Successive Mutations in a Minibinder for a Marinobacter Phospholipid Transport Protein

The target is the phospholipid transport system transporter-binding protein from Marinobacter.

Target sequence: MKASVTEEGNRLILGGVVTADNALALRQQGERWLSSRTRGDRLSVDLSAVESASSVLLSLLLCWLREARRMNLTLAVKGASGQLLELSRLNGVSHWLTGPA

Starting binder sequence: MKKELREKLIKVFNNDKEEFLKVYKKTNGKMSEEEFLDFILEVIKGLIEEVIESAGEDPEENMDEAFDILKPRFKEYYKEKQ

Predicted complex (target, then binder):
Amino acid sequence: MKASVTEEGNRLILGGVVTADNALALRQQGERWLSSRTRGDRLSVDLSAVESASSVLLSLLLCWLREARRMNLTLAVKGASGQLLELSRLNGVSHWLTGPA
Amino acid sequence: MKKELREKLIKVFNNDKEEFLKVYKKTNGKMSEEEFLDFILEVIKGLIEEVIESAGEDPEENMDEAFDILKPRFKEYYKEKQ
Repeated sequence: MKASVTEEGNRLILGGVVTADNALALRQQGERWLSSRTRGDRLSVDLSAVESASSVLLSLLLCWLREARRMNLTLAVKGASGQLLELSRLNGVSHWLTGPA
Repeated sequence: MKKELREKLIKVFNNDKEEFLKVYKKTNGKMSEEEFLDFILEVIKGLIEEVIESAGEDPEENMDEAFDILKPRFKEYYKEKQ
């Protein structure tokens, strides 16, 4: 099962199965995408095509969200599965995925 | 490092250790144990940072110590499963 990151302007589309084997490459691509964004833009990571929920995926997302915060970028997570949202609650990190905005 | 934070970090290890052992075995010797441990800790870096920050500590100041706590536990687990 392959995983991918696709850049569509201010939208980062993640799909497939994120595993330990592919997570760092996917993370690095998203970090490069964040580096190319302009402060003030509304950015999103779209997870609707993701086929798995795992601690590895959560860690990847947290890295992107923290990097965006460091860069003063606004990044929202969209399309998270119910399984991923529940895993985030069990790990105490759901506020990163569902925040007030 | 506070005992509570240390225990939370060990929980991160316990949640994922079996999956990561499977990944390590798939490397089939292409990656040394130390190289693999550095790799896998980088994979779960986001969770480690959140554990540190939620305890009121600075991830940048505590990441090295967190890795020092986790690496021996992975090493011991891998030895038990060989």

The structures and binding effects here are all model predictions, not measurements, so experiments may show something different.

Mutant 1. Carrying Asp16 to His, Phe39 to His and Glu53 to Arg, the binder is predicted to bind far worse than the reference, which at this point is the starting design. On the binder's first helix, His16 keeps the hydrogen bond Asp16 made to target Ser55 and adds one to Asn91. On the second helix, His39 still covers Leu24, as Phe39 did. Glu53, though, formed salt bridges with target Arg66 and Arg69, and Arg53 sits near Arg66 with the same charge. That repulsion may be part of the loss. The reference is unchanged.

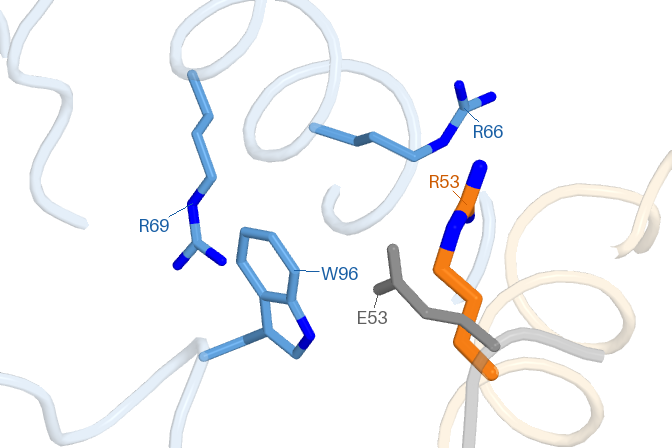
Close-up of the binder's Glu53 to Arg mutation, with the old side chain gray, the new one orange, and target residues Arg66, Arg69 and Trp96 blue. These views use one predicted model apiece and draw its polar contacts as dashes; the text counts only contacts that most of the models share.

Mutant 2. Here's what Ile40 to Pro, Glu50 to Leu and Glu53 to Asp do to this binder: they are predicted to lower affinity sharply. All three lie on helix 2. Ile40 had little contact with the target, and Pro40 has none that lasts. Leu50 rests on Leu62 and Trp96 but gives up Glu50's salt bridge to Arg66 and hydrogen bond to Trp96. Asp53 loses both arginine salt bridges, probably because its side chain is shorter than that of Glu. The mutations came together, so their shares can't be separated. The reference stays as it was.

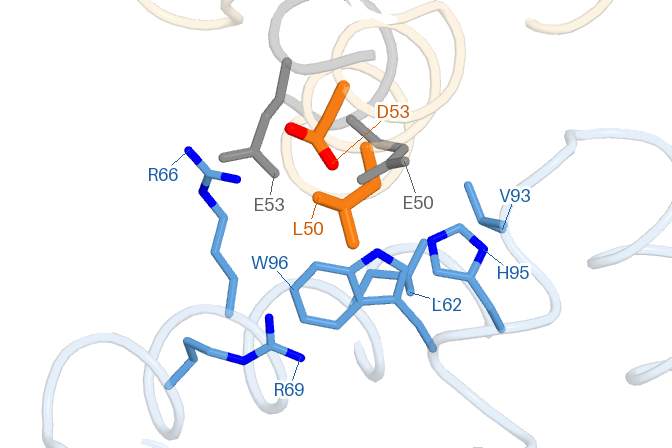
Close-up of the binder's Glu50 to Leu and Glu53 to Asp mutations, with target residues Leu62, Arg66, Arg69, Val93, His95 and Trp96.

Mutant 3. The Leu47 to Tyr, Glu49 to Asp, Glu50 to Leu mutant's affinity probably sinks far below the reference. In the reference, Leu47 lies against target Ser55, Ser59 and Leu62 in the middle of helix 2, while Glu49 and Glu50 both form salt bridges with Arg66. The model can't place the mutated side chains reliably against the target, so the contacts offer no explanation for the drop. The reference carries on unchanged.

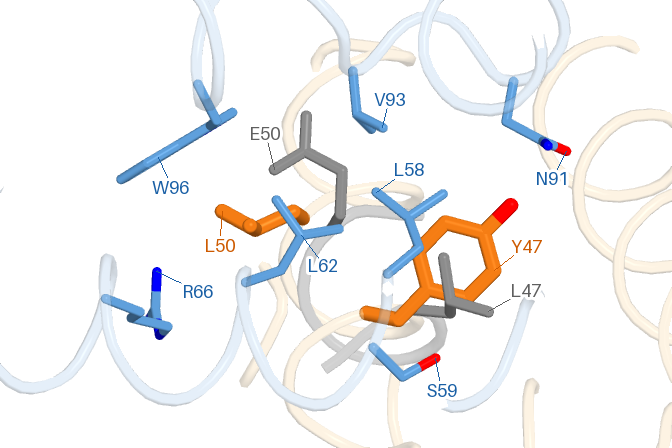
Close-up of the binder's Leu47 to Tyr and Glu50 to Leu mutations, with target residues Leu58, Ser59, Leu62, Arg66, Asn91, Val93 and Trp96.

Mutant 4. Bearing the Asn15 to Phe, Val43 to Ile and Ile44 to Val substitutions, the binder is predicted to bind the target much less strongly. Phe15, on helix 1, now meets target Leu87. Ile43 keeps Val43's contacts with Ala20, Leu24 and Val56 and adds Ala23. The backbone at both 43 and 44 still hydrogen-bonds to Ser59. Nearby, binder Glu42 loses its packing against Leu24 and Arg27. Those changes look modest beside so large a predicted loss, and the contacts don't fully explain it. The reference remains the starting design.

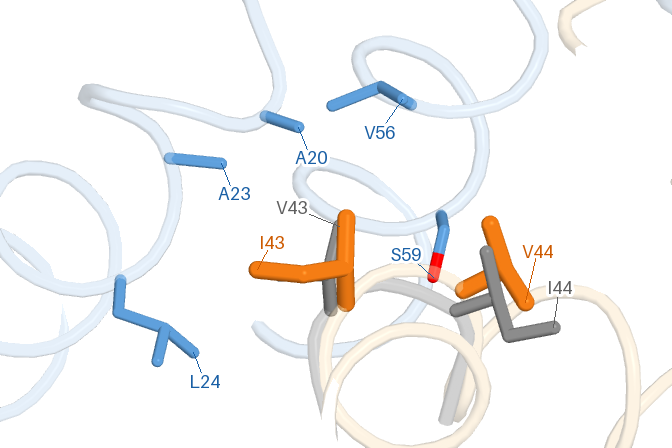
Close-up of the binder's Val43 to Ile and Ile44 to Val mutations, with target residues Ala20, Ala23, Leu24, Val56 and Ser59.

Mutant 5. Carrying Glu42 to Asp, Glu49 to Ala and Glu50 to Tyr, the binder is predicted to bind worse than the reference. Glu42 paired with target Arg27 through a salt bridge and lay over Leu24; Asp42 makes only slight contact with either, probably because it is shorter. Ala49 still lies against Arg66, but without a charge to offer it. Tyr50 sits on Leu62 and Trp96, giving up the salt bridge to Arg66. None of the three can be blamed alone, and none is kept.

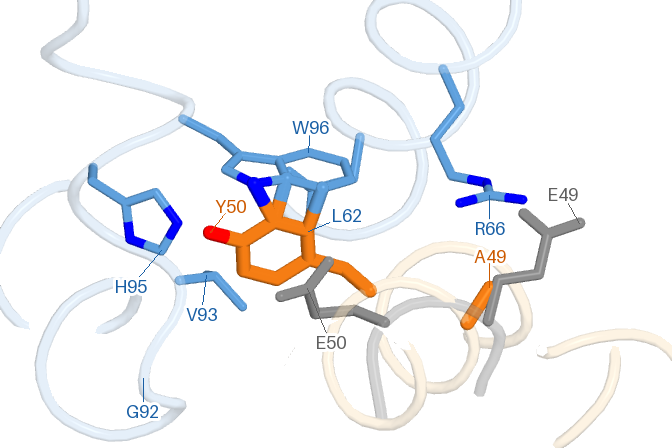
Close-up of the binder's Glu50 to Tyr and Glu49 to Ala mutations, with target residues Leu62, Arg66, Gly92, Val93, His95 and Trp96.

Mutant 6. Here's what Phe39 to Asn, Ile44 to Ser and Glu53 to Tyr do to this binder: they are predicted to cut affinity heavily. Phe39, near the start of helix 2, lay on target Leu24. Asn39 has only a faint contact there, likely because it is smaller and more polar. Ser44 keeps the backbone hydrogen bond to Ser59. Tyr53 rests on Arg66 but forms neither of Glu53's salt bridges. Which change matters most is unclear, and the reference stays put.

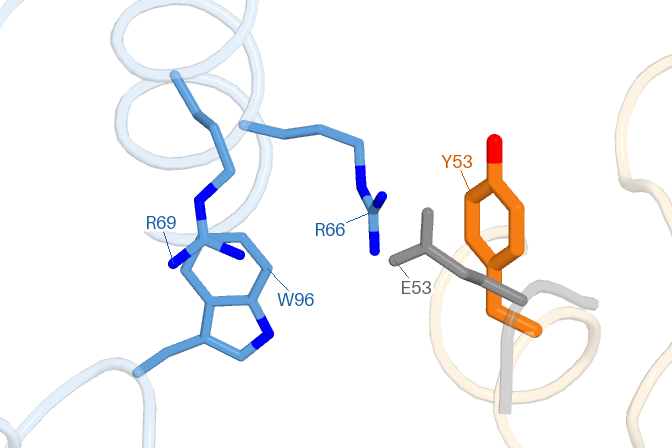
Close-up of the binder's Glu53 to Tyr mutation, with target residues Arg66, Arg69 and Trp96.

Mutant 7. The Asp16 to Ser, Phe39 to Lys, Glu42 to Tyr mutant's affinity probably rises above the reference. Lys39 gives up Leu24 and forms a salt bridge with target Asp21, a pairing of opposite charges that may well help. Tyr42 trades Glu42's salt bridge for a hydrogen bond to the same Arg27, and still covers Leu24. Ser16 has only light contact with Ser55, where Asp16 had a hydrogen bond. Unmutated Asn15 gains contacts with Asn91 and Leu90. The gain belongs to the set, and all three mutations enter the new reference.

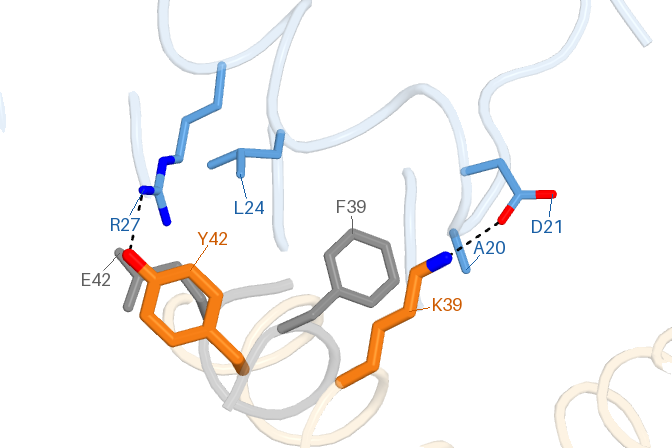
Close-up of the binder's Glu42 to Tyr and Phe39 to Lys mutations, with target residues Ala20, Asp21, Leu24 and Arg27.

Mutant 8. Bearing the Glu19 to Ile, Lys39 to Glu and Val43 to Ala substitutions, the binder is predicted to bind the target much less strongly. On helix 1, Glu19 hydrogen-bonds to Ser55 and to the backbone of Ser55 and Val56; Ile19 keeps only packing on Ser54. Glu39 now faces Asp21 with a matching negative charge, a likely source of repulsion. Ala43 keeps its predecessor's listed contacts with Ala20, Val56 and Ser59. The reference from mutant 7 stands.

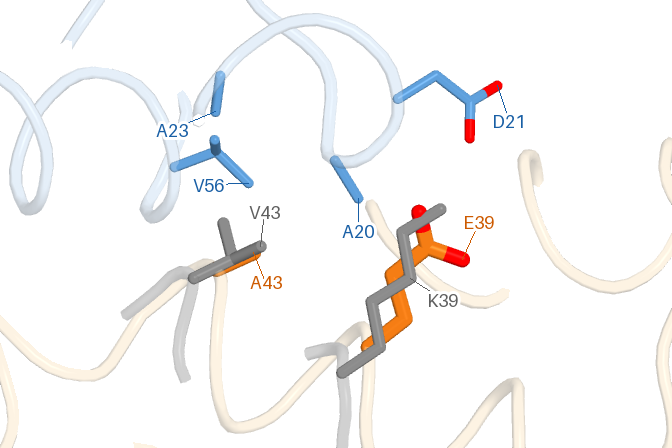
Close-up of the binder's Val43 to Ala and Lys39 to Glu mutations, with target residues Ala20, Asp21, Ala23 and Val56.

Mutant 9. Carrying Lys11 to Arg, Tyr42 to Gly and Leu47 to Tyr, the binder is predicted to bind far worse than the reference. Position 11, on helix 1, has little contact either way. Gly42 has no side chain to cover Leu24, though its backbone hydrogen-bonds to Arg27. Leu47 sat among Leu58, Leu62 and Val93; Tyr47 loses all three and gains a hydrogen bond to Asn91. Tyr's bulk and polar group may suit this greasy patch less well. The reference is not updated.

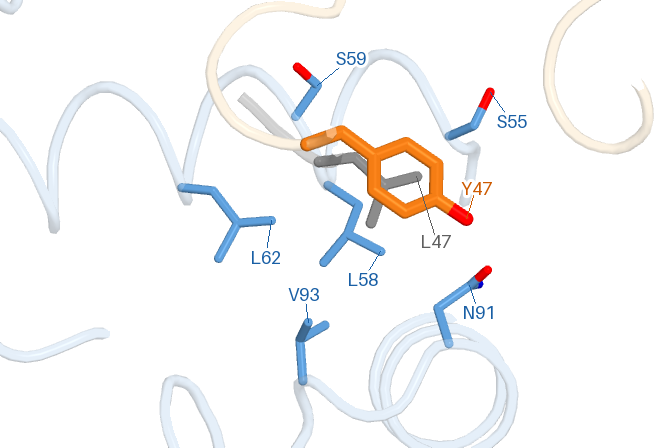
Close-up of the binder's Leu47 to Tyr mutation, with target residues Ser55, Leu58, Ser59, Leu62, Asn91 and Val93.

Mutant 10. Here's what Glu19 to Pro, Val43 to Ile and Glu53 to Lys do to this binder: they are predicted to lower affinity by a wide margin. Pro19 has none of Glu19's hydrogen bonds to Ser55 and Val56 and makes only faint contact with the target. Ile43 keeps Val43's contacts and adds Leu24. Lys53 places a positive charge near Arg66 and Arg69, where Glu53 had salt bridges, and the repulsion probably hurts. The reference is kept.

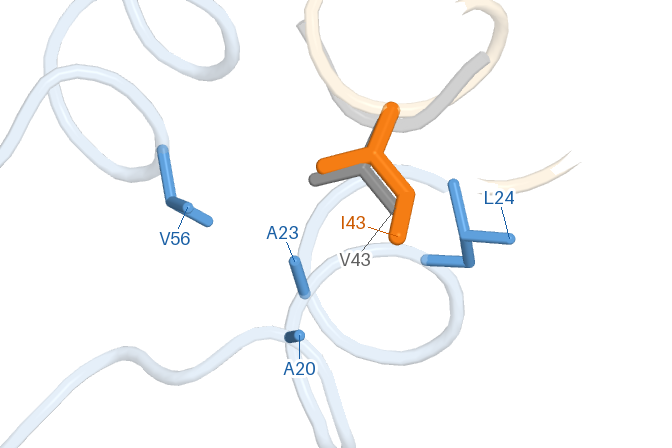
Close-up of the binder's Val43 to Ile mutation, with target residues Ala20, Ala23, Leu24 and Val56.

Mutant 11. The Val43 to Asn, Glu50 to Ala, Ser54 to Glu mutant's affinity probably climbs above the reference. Asn43 stays against Ala20 and Val56, and its polar side chain adds a hydrogen bond to the backbone of Ala20, a plausible benefit. Ala50 gives up Glu50's salt bridges to Arg66 and Arg69 but stays on Leu62 and Trp96. Near the end of helix 2, Glu54 reaches His95 and Trp96, with a hydrogen bond to Trp96, where Ser54 met little. The three are untested apart, and all join the reference.

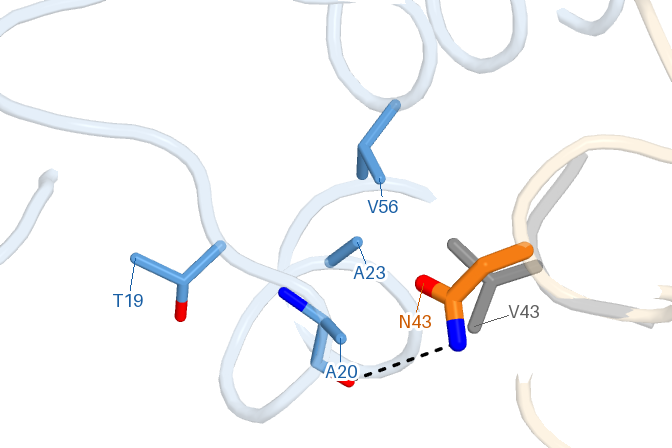
Close-up of the binder's Val43 to Asn mutation, with target residues Thr19, Ala20, Ala23 and Val56.

Mutant 12. Bearing the Tyr42 to Leu, Glu49 to Gln and Glu54 to Arg substitutions, the binder is predicted to bind the target with about the same strength. Leu42 loses Tyr42's packing on Leu24 and its hydrogen bond to Arg27. Gln49 settles on Arg66, which Glu49 now only grazes. Arg54 keeps His95 but loses Trp96. Small gains and losses may cancel, though the contacts can't prove it. The reference remains that of mutant 11.

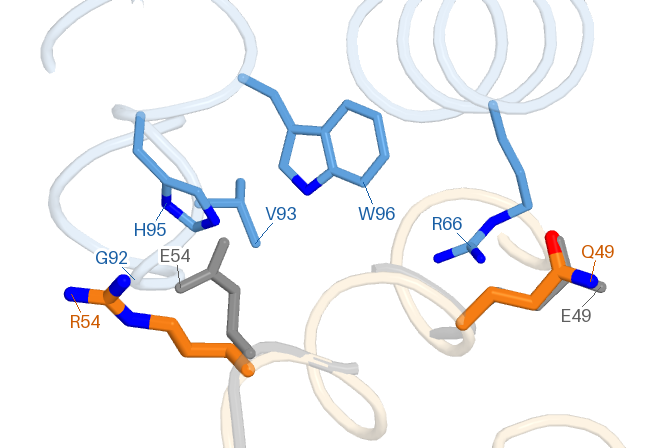
Close-up of the binder's Glu54 to Arg and Glu49 to Gln mutations, with target residues Arg66, Gly92, Val93, His95 and Trp96.

Mutant 13. Carrying Glu19 to Asn, Val51 to Leu and Glu53 to Arg, the binder is predicted to bind far worse than the reference. Asn19 loses every hydrogen bond Glu19 made to Ser55 and Val56, perhaps because it is shorter. Leu51 has the same light contact with Asn91 and Val93 as Val51. Arg53 finds no lasting partner, so the salt bridges to Arg66 and Arg69 and the packing on Trp96 are gone. Positions 19 and 53 can't be separated here. Nothing is carried forward.

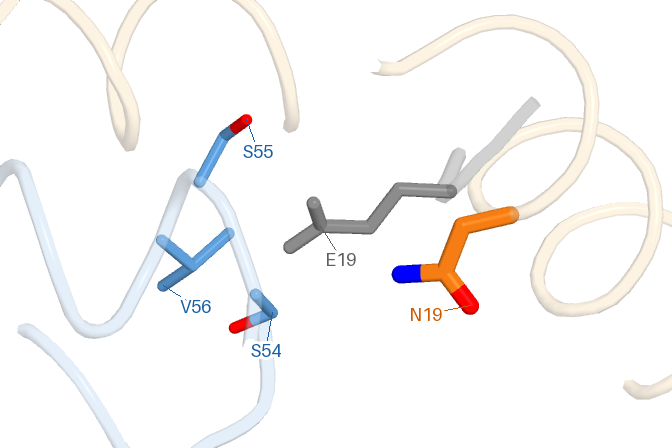
Close-up of the binder's Glu19 to Asn mutation, with target residues Ser54, Ser55 and Val56.

Mutant 14. Here's what Tyr42 to Glu, Leu47 to Trp and Glu49 to Tyr do to this binder: they are predicted to reduce affinity greatly. Yet the contacts look healthy. Glu42 regains a salt bridge with Arg27, though it leaves Leu24. Trp47 keeps all of Leu47's contacts and adds Ser55, and Tyr49 lies on Arg66. The contacts therefore don't explain the loss; Trp's much larger size might strain the fit. The reference holds.

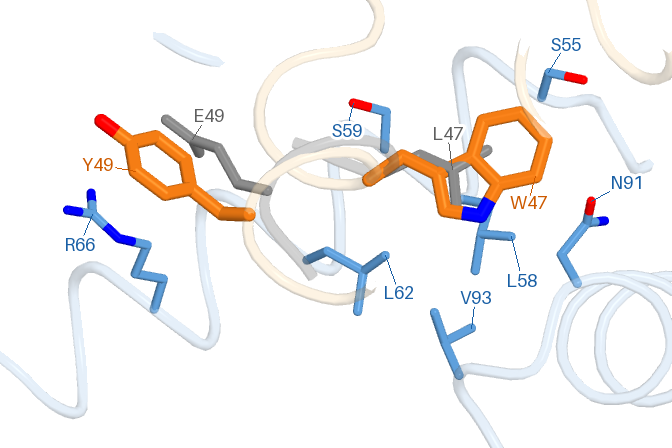
Close-up of the binder's Leu47 to Trp and Glu49 to Tyr mutations, with target residues Ser55, Leu58, Ser59, Leu62, Arg66, Asn91 and Val93.

Mutant 15. The Asn43 to Ser, Glu49 to Arg, Glu54 to Arg mutant's affinity probably stays about level with the reference. Ser43 loses the hydrogen bond to the backbone of Ala20 but still sits on Ala20 and Val56, perhaps because it too is small and polar. Arg49 packs against Arg66 despite their like charges. Arg54 again keeps His95 and loses Trp96. Glu53 also loses its salt bridge to Arg69, so the contacts alone would not have suggested a tie. The reference is unchanged.

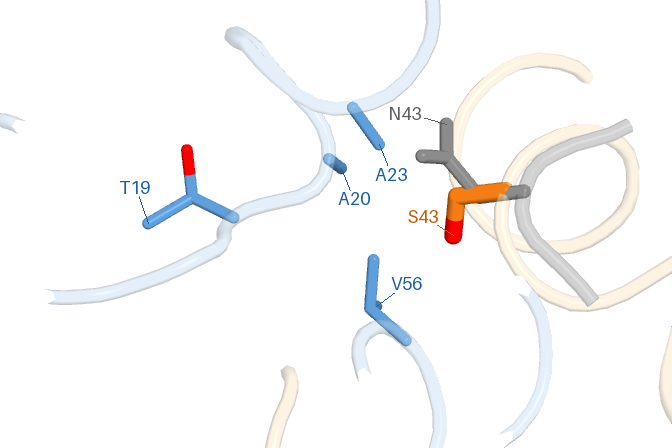
Close-up of the binder's Asn43 to Ser mutation, with target residues Thr19, Ala20, Ala23 and Val56.

Mutant 16. Bearing the Glu19 to Asp, Ile44 to Val and Ala50 to Leu substitutions, the binder is predicted to bind the target much less strongly. Asp19 keeps its hydrogen bonds to Ser55 but loses the one to the backbone of Val56, probably because it is shorter. Val44 only brushes Ser55, which Ile44 packed against. Leu50 touches more of the target than Ala50, adding Arg66 and Val93, while Glu53 and Glu54 lose their packing on Trp96. More contact at position 50 doesn't rescue the mutant, and the reference stays.

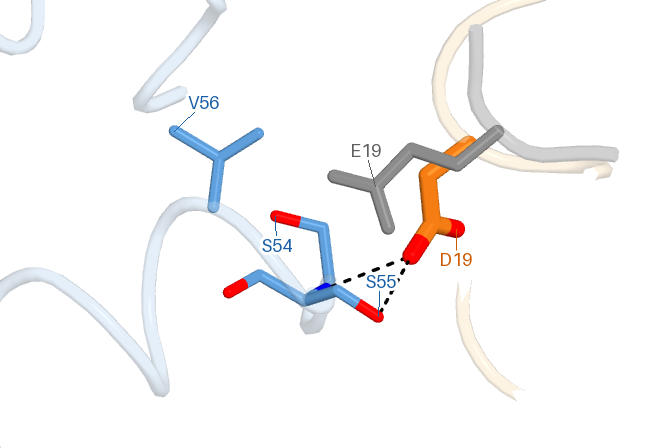
Close-up of the binder's Glu19 to Asp mutation, with target residues Ser54, Ser55 and Val56.

Mutant 17. Carrying Asn15 to Arg, Leu47 to Ile and Glu53 to Phe, the binder is predicted to bind about as well as the reference. Arg15 keeps Asn91 and adds a hydrogen bond to the backbone of Leu90. Ile47 holds Leu58, Ser59 and Leu62, as expected from a side chain as large and greasy as Leu. Phe53 loses both salt bridges but stays on Trp96, so those bridges may not be indispensable in every setting. The reference is retained.

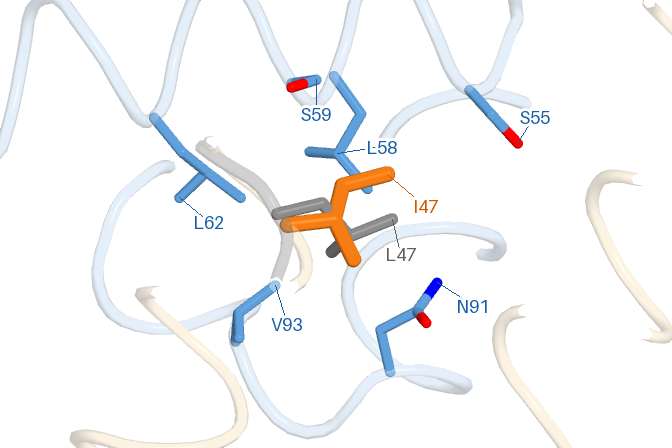
Close-up of the binder's Leu47 to Ile mutation, with target residues Ser55, Leu58, Ser59, Leu62, Asn91 and Val93.

Mutant 18. Here's what Glu19 to Lys, Ile44 to Leu and Gly46 to Ser do to this binder: they are predicted to lower affinity. Lys19 swaps Glu19's partners for hydrogen bonds to Ser52 and the backbone of Ala53, a shift that may follow from its reversed charge. Leu44 stays on Ser55. Ser46 keeps the backbone hydrogen bond to Ser59 and adds packing on Leu62 and Cys63. Elsewhere, Ser16 loses its hydrogen bond to Ser55. The reference does not change.

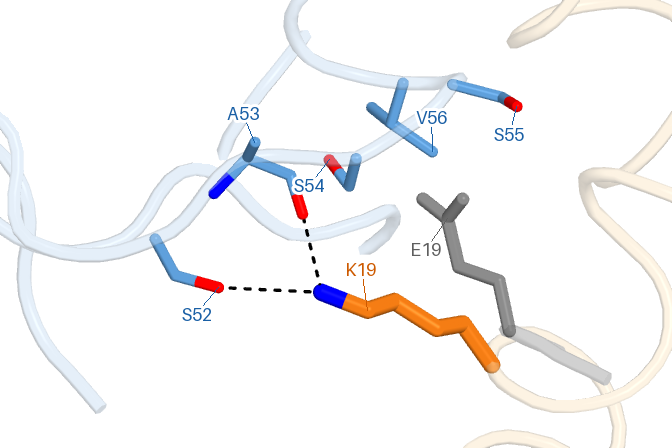
Close-up of the binder's Glu19 to Lys mutation, with target residues Ser52, Ala53, Ser54, Ser55 and Val56.

The overall best is therefore the reference set by mutant 11. It combines Asp16 to Ser, Phe39 to Lys, Glu42 to Tyr, Val43 to Asn, Glu50 to Ala and Ser54 to Glu, and is predicted to bind far better than the starting design.

Final binder sequence: MKKELREKLIKVFNNSKEEFLKVYKKTNGKMSEEEFLDKILYNIKGLIEAVIEEAGEDPEENMDEAFDILKPRFKEYYKEKQ

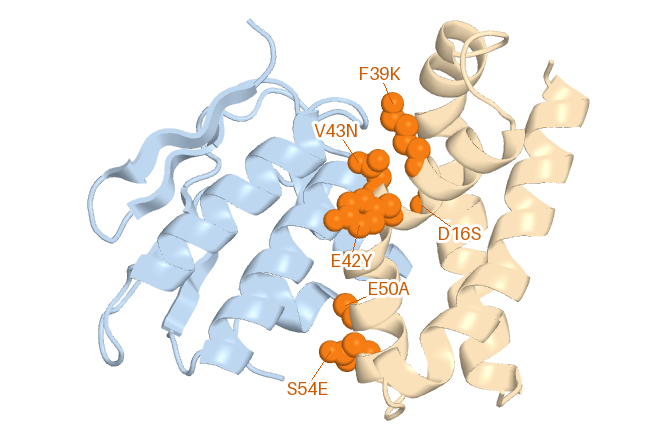
The whole final complex, with the target pale blue, the binder pale orange, and the side chains that differ from the start shown as orange spheres.

What this target wants from a binder

The predictions favor two helices that each do a different job. On helix 1, they favor Glu at position 19, hydrogen-bonded around target Ser55 and Val56. Ile, Pro, Asn, Asp and Lys there all appeared in weaker mutants, though always with other mutations.

On helix 2, they favor Lys at 39, opposite Asp21; an acidic residue there is best avoided. Position 43 suits a small polar residue, Asn or Ser, beside Ala20 and Val56, while Ile and Ala came only in weaker mutants. Position 47 wants a medium-sized greasy side chain, Leu or Ile, against Leu58 and Leu62, not Tyr or Trp. Ile44 is also worth keeping, since every replacement came with a loss, though the contacts don't show why.

Position 50 appears to prefer small Ala beside Leu62 and Trp96; Leu and Tyr fared poorly in company. At 53, Glu suits Arg66 and Arg69, and Phe was tolerated once, but Arg and Lys are poor bets. Positions 42, 49 and 54 look more forgiving: Tyr or Leu at 42, Gln or Arg at 49, and Glu or Arg at 54 all occur in mutants that match or improve on their reference.

Because mutations were always made in threes, these are leanings rather than proofs. A longer list of contacts did not reliably mean stronger predicted binding.